Researcher: One aspartate on a target helix draws hydrogen bonds and a salt bridge from the starting nanobody. The target is a Streptomyces protein containing the C-terminal domain of a TetR family transcriptional regulator.

Its sequence is: MPSRQACAGETELRPAVGKSFHAFWDGVQASPGEQLAGYELVHYALRQAGMEKLARRQYRHYLDVHEDLVTDIAEQTGVRWTVPGPVLARCLNSVLDGLTMCWLIDRDTESNRAVLDLTGRHLETLAVSRADVLSA

The starting nanobody is: DVQLVESGGGVVQPGGSLRLSCVASGYLSSFPVLGWYRQAPGKEREKVAHIWVVGIIKYADSAKGRFTISRDESKNTVYLQMNSLRPEDTAAYYCRAISFSLFPDYWGQGTLVTVSS

Folding the sequences together gives this model.
Amino acid sequence: MPSRQACAGETELRPAVGKSFHAFWDGVQASPGEQLAGYELVHYALRQAGMEKLARRQYRHYLDVHEDLVTDIAEQTGVRWTVPGPVLARCLNSVLDGLTMCWLIDRDTESNRAVLDLTGRHLETLAVSRADVLSA
Amino acid sequence: DVQLVESGGGVVQPGGSLRLSCVASGYLSSFPVLGWYRQAPGKEREKVAHIWVVGIIKYADSAKGRFTISRDESKNTVYLQMNSLRPEDTAAYYCRAISFSLFPDYWGQGTLVTVSS
Repeated sequence: MPSRQACAGETELRPAVGKSFHAFWDGVQASPGEQLAGYELVHYALRQAGMEKLARRQYRHYLDVHEDLVTDIAEQTGVRWTVPGPVLARCLNSVLDGLTMCWLIDRDTESNRAVLDLTGRHLETLAVSRADVLSA
Repeated sequence: DVQLVESGGGVVQPGGSLRLSCVASGYLSSFPVLGWYRQAPGKEREKVAHIWVVGIIKYADSAKGRFTISRDESKNTVYLQMNSLRPEDTAAYYCRAISFSLFPDYWGQGTLVTVSS
């Protein structure tokens, strides 16, 4: 009866985040033209009177996806986030958008991997075990 | 662009089983969430199940214990195994791929499941 497996949620947080970042990064690398086109469309919408609603709708969707991800990861890994889900979602969206733009400009894959690793370590500091919270 | 093509729908008796497939023409691993949704006549579309790229799976209450979602990266395919089907499972079933980025979500065209005696 391995006691370490009882805390699978805590030991799985970092791998779950890492695998999610891998999927993001694979998508960016596989379709840089589509990434660039997406930003062009948002920038165009922001400059055209009456099209700000389109930009807001797309961005809200991104925030919802990231918020759903962090919620689901917390449930499956047995953690609670110490910051509100919407704040965490905006943080992730901002980092991933920034990494995408940087890479589209300089193709520096190594720096982006380092930032993803840094972000994953930062996320760990924002989580506490649900078992610890309940016992407190 | 990514295209999602569902298959495996049909007519089945109550208590029967069906296996839905959704084949993607793009990089399936690029989508953090893959899912199945359904829409019965006159009702709103509802989530049935989803699977994260990391393997985390969630089911709607109506699907728990009867349906199983899985993915096969080598075939760019996501599956929904539906067992112990009931008449209330009658609906159009849609595959959905959700992106982390500014790109829009992708939906399949749907496959019809009818459960009747």

How do they fit together?

Modeller: Every structure and effect here is a prediction, with no binding measurements behind it. Numbering runs sequentially along each chain, with no antibody scheme. That aspartate is the target's Asp72, held by His50, Trp52 and Lys58 in the binder's CDR2. The same loop reaches target Ala16, Lys19 and Ala23, while CDR3 lies against target Phe24, Glu34, His61, Tyr62 and Val65. Each variant is compared with its parent, the best design up to that point.

Researcher: In CDR3, Leu102 rests against the target's Tyr39, Val42 and Tyr62, and its backbone hydrogen-bonds to target Gln58 and Tyr62. What does Leu102Tyr do?

Modeller: Predicted binding is essentially unchanged, so leucine stays. The tyrosine keeps those side-chain neighbours, adds target Tyr59 and hydrogen-bonds to target Asn93 and Asp97, but the backbone bonds go. The new bonds may only repay that loss and the cost of taking polar groups out of water.

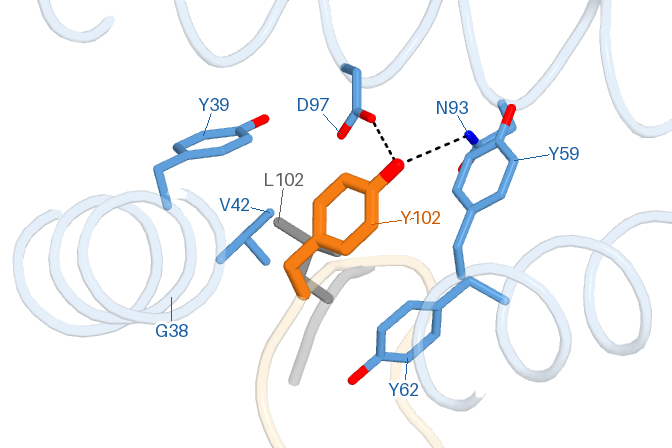
Leu102Tyr near target Tyr39, Tyr62, Asn93 and Asp97, with the old side chain gray, the new one orange and the target's residues blue. Throughout, dashed lines are the polar contacts of just the one model drawn; only those that persist from model to model count as bonds in the text.

Researcher: Val54 in CDR2 touches the target's Ala16 and Lys19. What about Val54Ile?

Modeller: Predicted affinity rises, and this variant becomes the parent. Isoleucine lies against target Lys19 and Ser20, while the backbones of binder Ser101 and Leu102 lose their bonds to target Tyr62. The extra carbon may fit the helix surface better in this setting, though the contacts give no clear explanation.

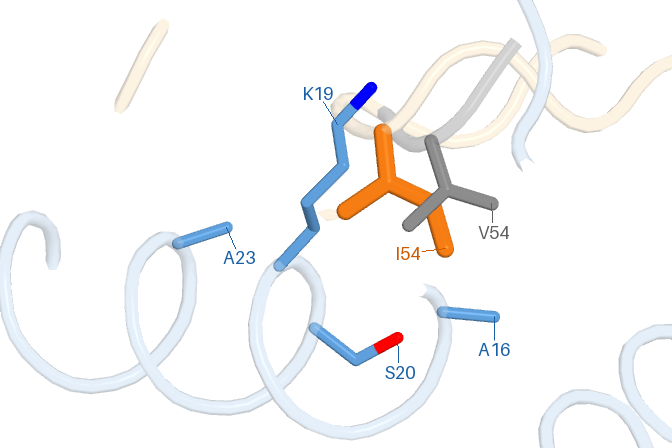
Val54Ile beside target Ala16, Lys19, Ser20 and Ala23.

Researcher: Lys58, also in CDR2, forms salt bridges with target Asp72 and Glu75. How does Lys58Arg compare?

Modeller: It is predicted to bind far better and is carried forward. Arginine bridges target Asp68 and Asp72 and hydrogen-bonds to the backbone of Asp68. The binder's framework Lys47 also gains a salt bridge to that Asp68. The charge is the same, so the benefit probably comes from the broad guanidinium group, which can donate hydrogen bonds in several directions to acids one helical turn apart.

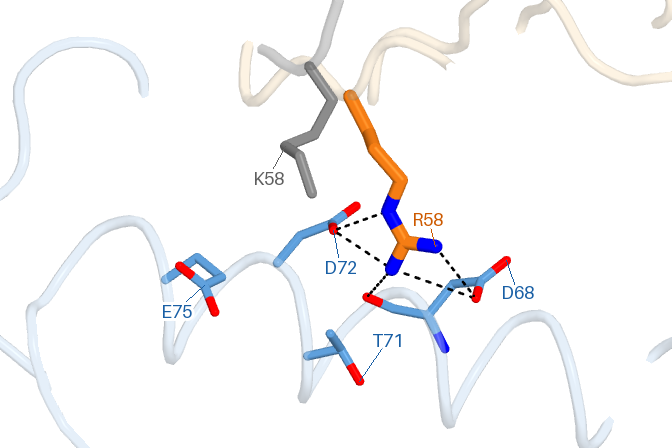
Lys58Arg with target Asp68, Thr71, Asp72 and Glu75.

Researcher: Phe100 in CDR3 now covers target Ala23, Phe24 and Gly27, with a backbone bond to target Tyr62. What happens with Phe100Leu?

Modeller: Predicted binding is reduced, and the parent stands. Leucine keeps target Phe24 but otherwise contacts His66 and Leu69. Across the interface, binder Arg58 trades its salt bridge with target Asp68 for one with Glu75. The changed packing may disturb the CDR2 contacts as well as its own surroundings.

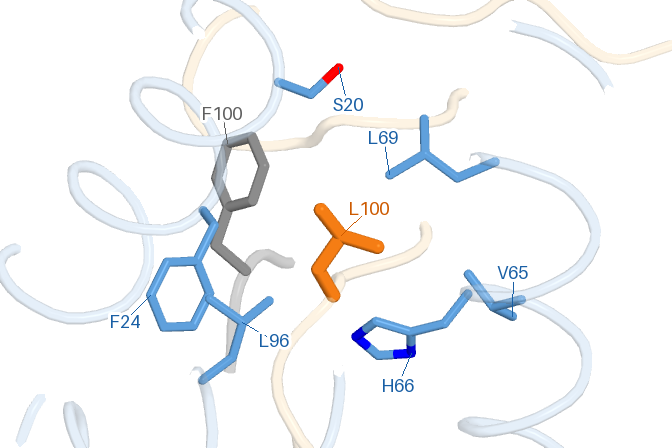
Phe100Leu near target Phe24, His66 and Leu69, with the old binder laid onto the new pose.

Researcher: His50 in CDR2 sits against target Asp68 and hydrogen-bonds to Asp72. And His50Trp?

Modeller: Predicted affinity falls sharply, so histidine is kept. Tryptophan still touches target Asp68 but makes no bond to Asp72. The binder shifts, and its Arg58 loses the bridge to Asp68. The larger ring probably crowds a closely fitted polar cluster.

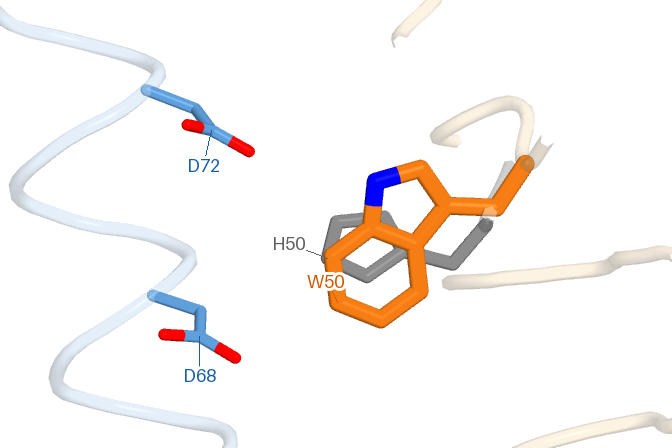
His50Trp beside target Asp68 and Asp72.

Researcher: Val33 in CDR1 only grazes the target's Val65. What comes of Val33Asp?

Modeller: That variant is much less likely to bind, by the model, and is dropped. It has no reliable predicted placement, so there are no new contacts to read. A carboxylate could be poorly suited to a spot beside a hydrophobic residue and near the target's acidic helix, or it could unsettle the binder's own loops.

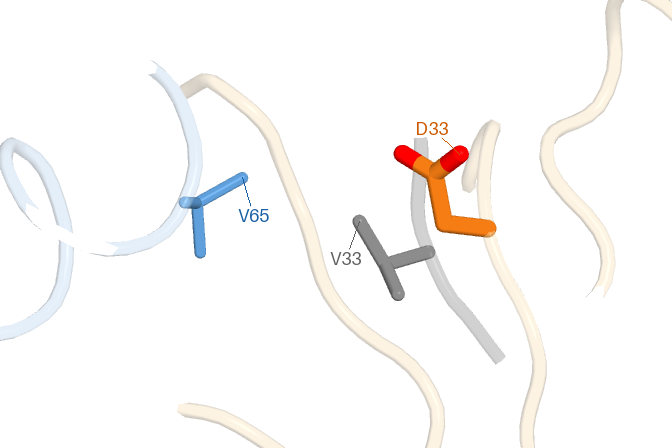
Val33Asp and the target's Val65.

Researcher: Back in CDR2, Ile54 lies against target Lys19 and Ser20. How does Ile54Tyr fare?

Modeller: It is predicted to bind far worse, and isoleucine remains. Here too, the prediction cannot place the binder with confidence. A plausible reading is that this stretch of helix has room for a compact aliphatic side chain but not for a long, rigid aromatic one.

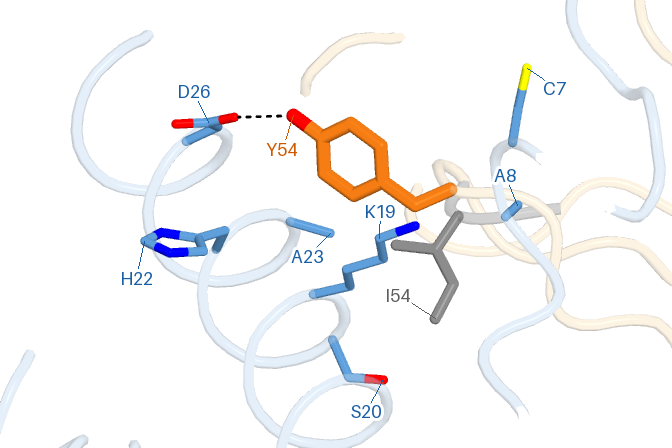
Ile54Tyr near target Lys19, Ser20, His22 and Ala23.

Researcher: Pro104 in CDR3 makes only faint contact with target Gln58. What does Pro104Leu change?

Modeller: Predicted affinity stays about level, and the parent is retained. Leucine finds no lasting partner on the target. Binder Phe103 gains contacts with target His61 and Tyr62, while binder Leu102 loses target Tyr39 and Tyr59. The loop seems to exchange one set of contacts for a comparable one.

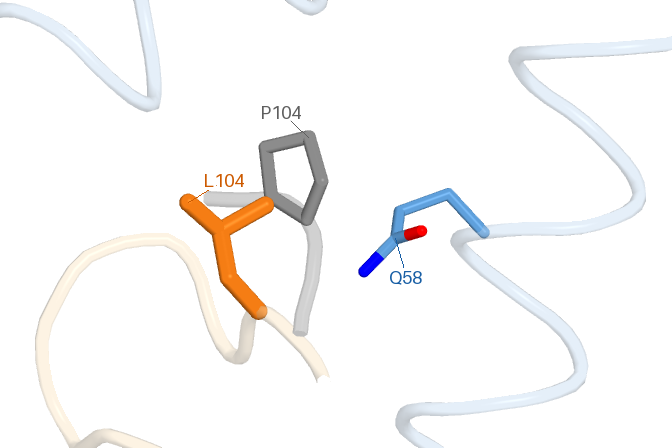
Pro104Leu beside target Gln58.

Researcher: Its neighbour Phe103 lies across target Glu34, Ala37, Gly38 and Leu41. What about Phe103Leu?

Modeller: Predicted binding is improved, making this the new parent. Leucine gives up target Leu41, keeps the others and adds a backbone hydrogen bond to target Gln58. A smaller hydrophobic side chain may let the main chain settle closer while still covering the surface.

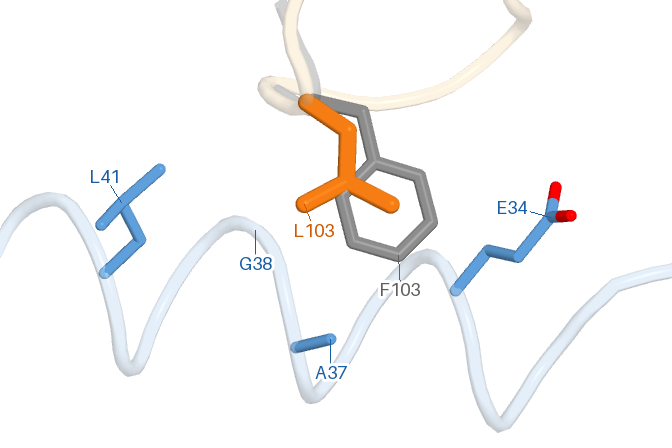
Phe103Leu against target Glu34, Ala37, Gly38 and Leu41.

Researcher: Take Gly55Asp in CDR2 together with Leu103Gly and Pro104Ile. Gly55 brushes target Gln5 and Ala8, Leu103 has the contacts just described, and Pro104 skims target Leu41 and Gln58. What is the result?

Modeller: Predicted affinity drops steeply, and none of the mutations is kept. The binder moves, and its Asp55 has no stable partner. Gly103 makes only a backbone bond to target Tyr62, which Ile104 scarcely touches. Losing the leucine's packing is a reasonable suspect, but the mutations come together and the blame cannot be divided.

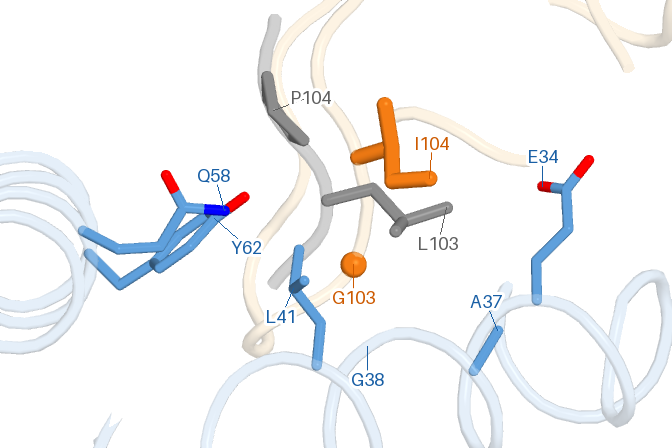
Leu103Gly and Pro104Ile near target Glu34, Ala37, Gln58 and Tyr62.

Researcher: In this parent, Phe100 rests on target Phe24, Ser101 lightly touches target Gln35 and Tyr62, and Pro104 still skims Leu41 and Gln58. How does the combination of Phe100Tyr, Ser101Leu and Pro104Val do?

Modeller: It is less likely to bind, by the model, so the parent stays. In a shifted pose, Tyr100 contacts target Phe24 and Gly27 and hydrogen-bonds to the backbone of Ala23. Leu101 meets target Glu34, and Val104 holds nothing steadily. Binder Leu103 leaves Glu34 and Gln58 for the target's His61 and Tyr62. The rearranged loop may fit less well overall, though no single mutation can be held responsible.

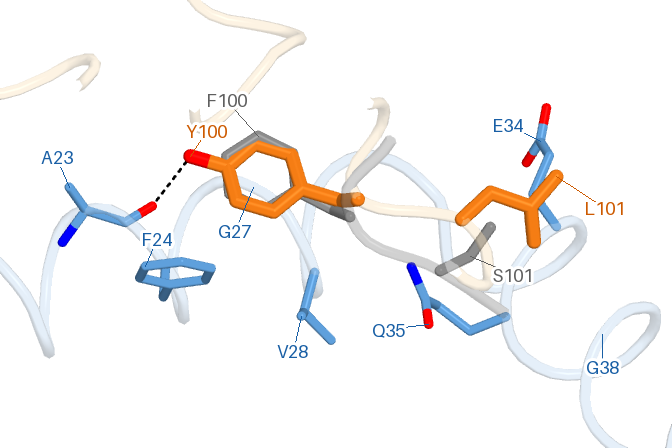
Phe100Tyr and Ser101Leu near target Ala23, Phe24, Gly27 and Glu34.

Researcher: Ser99 in CDR3 has no consistent contact with the target. Does Ser99Gly matter?

Modeller: The variant is predicted to bind worse, and serine is kept. Glycine makes a backbone bond to target His61, but the pose changes and binder Leu103 loses its bond to target Gln58. Serine may help hold the loop's shape, whereas glycine adds flexibility that is costly to give up on binding.

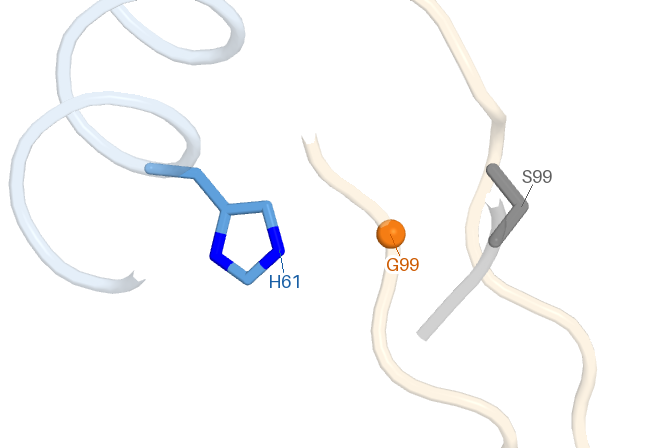
Ser99Gly beside target His61.

Researcher: Consider Pro32Leu in CDR1 with Phe100Lys and Pro104Arg. Pro32 has no steady partner, Phe100 rests on target Phe24, and Pro104 is just within reach of target Leu41 and Gln58. What happens?

Modeller: This variant is more likely to bind, by the model, and becomes the parent. The binder repositions, and its Leu32 now covers target Phe24. Lys100 lies along target Ala23 and forms a salt bridge with Asp26, while Arg104 forms one with target Glu34. Binder Ser101 also bonds to Glu34, and Leu102 moves onto target Glu34 and Gln35. The set appears to pair more target acids while keeping Phe24 covered, but the gain belongs to the mutations jointly.

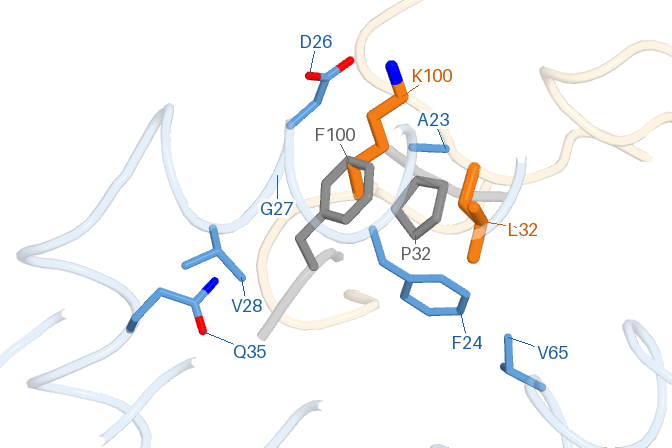
Phe100Lys and Pro32Leu near target Ala23, Phe24 and Asp26.

Researcher: Ile54 still contacts target Lys19 and Ser20. What does the reversion Ile54Val do here?

Modeller: Predicted binding is much the same, and isoleucine stays. Valine touches only target Lys19, while binder Leu32 gains target Ala23. Isoleucine's earlier advantage seems to depend on the rest of the interface, and either residue suits this pose.

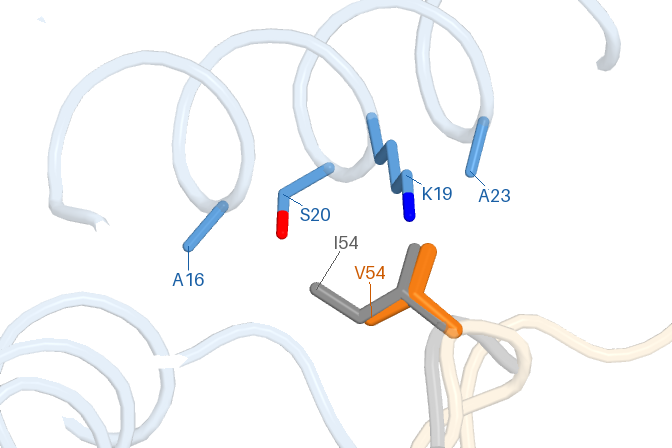
Ile54Val beside target Ala16, Lys19, Ser20 and Ala23.

Researcher: Leu32 sits on target Phe24. What about Leu32Phe?

Modeller: Predicted affinity hardly moves, so leucine is retained. The ring contacts target Ala23, Val65 and Leu69 in place of Phe24. It probably swaps one piece of hydrophobic surface for another of similar value.

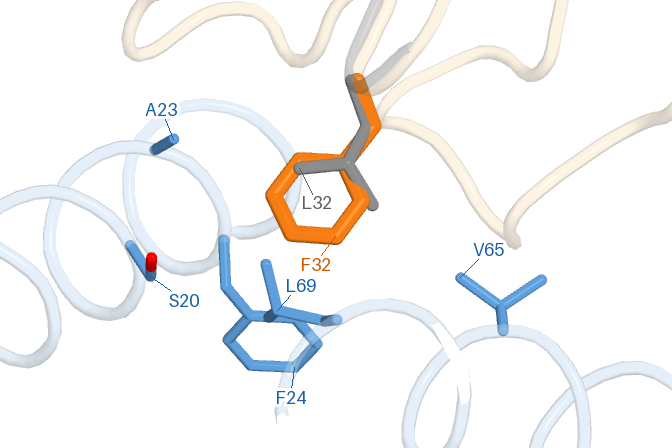
Leu32Phe among target Ala23, Phe24, Val65 and Leu69.

Researcher: Leu102 now lies against target Glu34 and Gln35. How does Leu102Met compare?

Modeller: The two are predicted to bind about equally, and the parent is unchanged. Methionine touches the same target residues. As with tyrosine earlier, the position appears tolerant of different large, uncharged side chains.

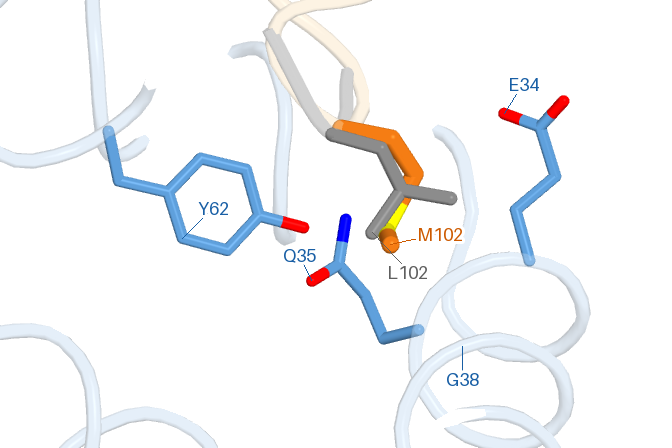
Leu102Met near target Glu34, Gln35, Gly38 and Tyr62.

Researcher: Ile98 in CDR3 leans on target His61. What follows from Ile98His?

Modeller: Predicted affinity falls, and isoleucine is kept. Histidine maintains the contact and adds a hydrogen bond to target His61. However, binder Ser101 loses its bond to target Glu34, and Leu102 comes away from Glu34 and Gln35. The local gain may be outweighed by changes further along the loop.

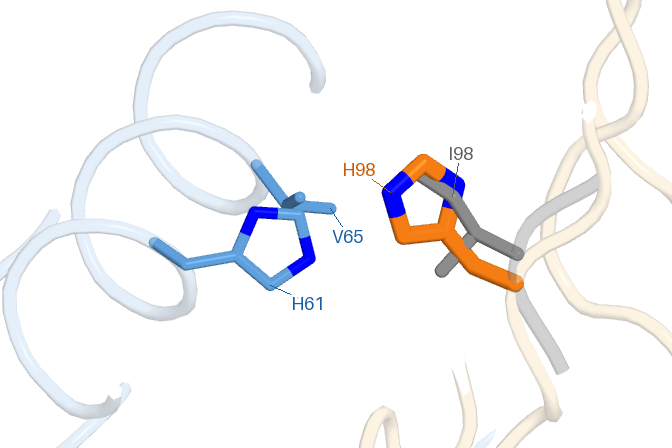
Ile98His beside target His61 and Val65.

Researcher: Which design comes out best overall?

Modeller: The one carrying Pro32Leu, Val54Ile, Lys58Arg, Phe100Lys, Phe103Leu and Pro104Arg. It is predicted to bind far better than the starting nanobody, with a confidently modelled interface.

Its sequence is: DVQLVESGGGVVQPGGSLRLSCVASGYLSSFLVLGWYRQAPGKEREKVAHIWVIGIIRYADSAKGRFTISRDESKNTVYLQMNSLRPEDTAAYYCRAISKSLLRDYWGQGTLVTVSS

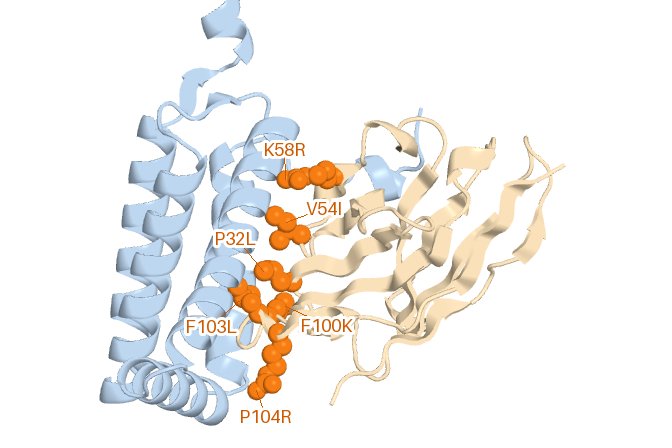
The whole final complex, with the target pale blue, the binder pale orange and the side chains that differ from the start as orange spheres.

Researcher: What does this target want from a binder?

Modeller: The predictions favor positive charges and hydrogen-bond donors facing its acids. At target Asp68 and Asp72, that means binder Arg58, the clearest single gain, supported by His50, Trp52 and Lys47. Binder Lys100 and Arg104 pair with target Asp26 and Glu34, although their benefit is seen only in combination with Leu32.

Between those acids, the predictions favor hydrophobic cover: leucine or phenylalanine at binder position 32, and Leu103, which ends up against target Phe24, Tyr62 and Val65. They also favor Ile98 against target His61 and a compact isoleucine or valine at binder position 54, beside target Lys19. Binder position 102 is more forgiving.

They disfavor bulky rings at binder positions 50 and 54, aspartate at 33 and glycine at 99. An added hydrogen bond is not enough to raise predicted affinity when other contacts are given up to make it.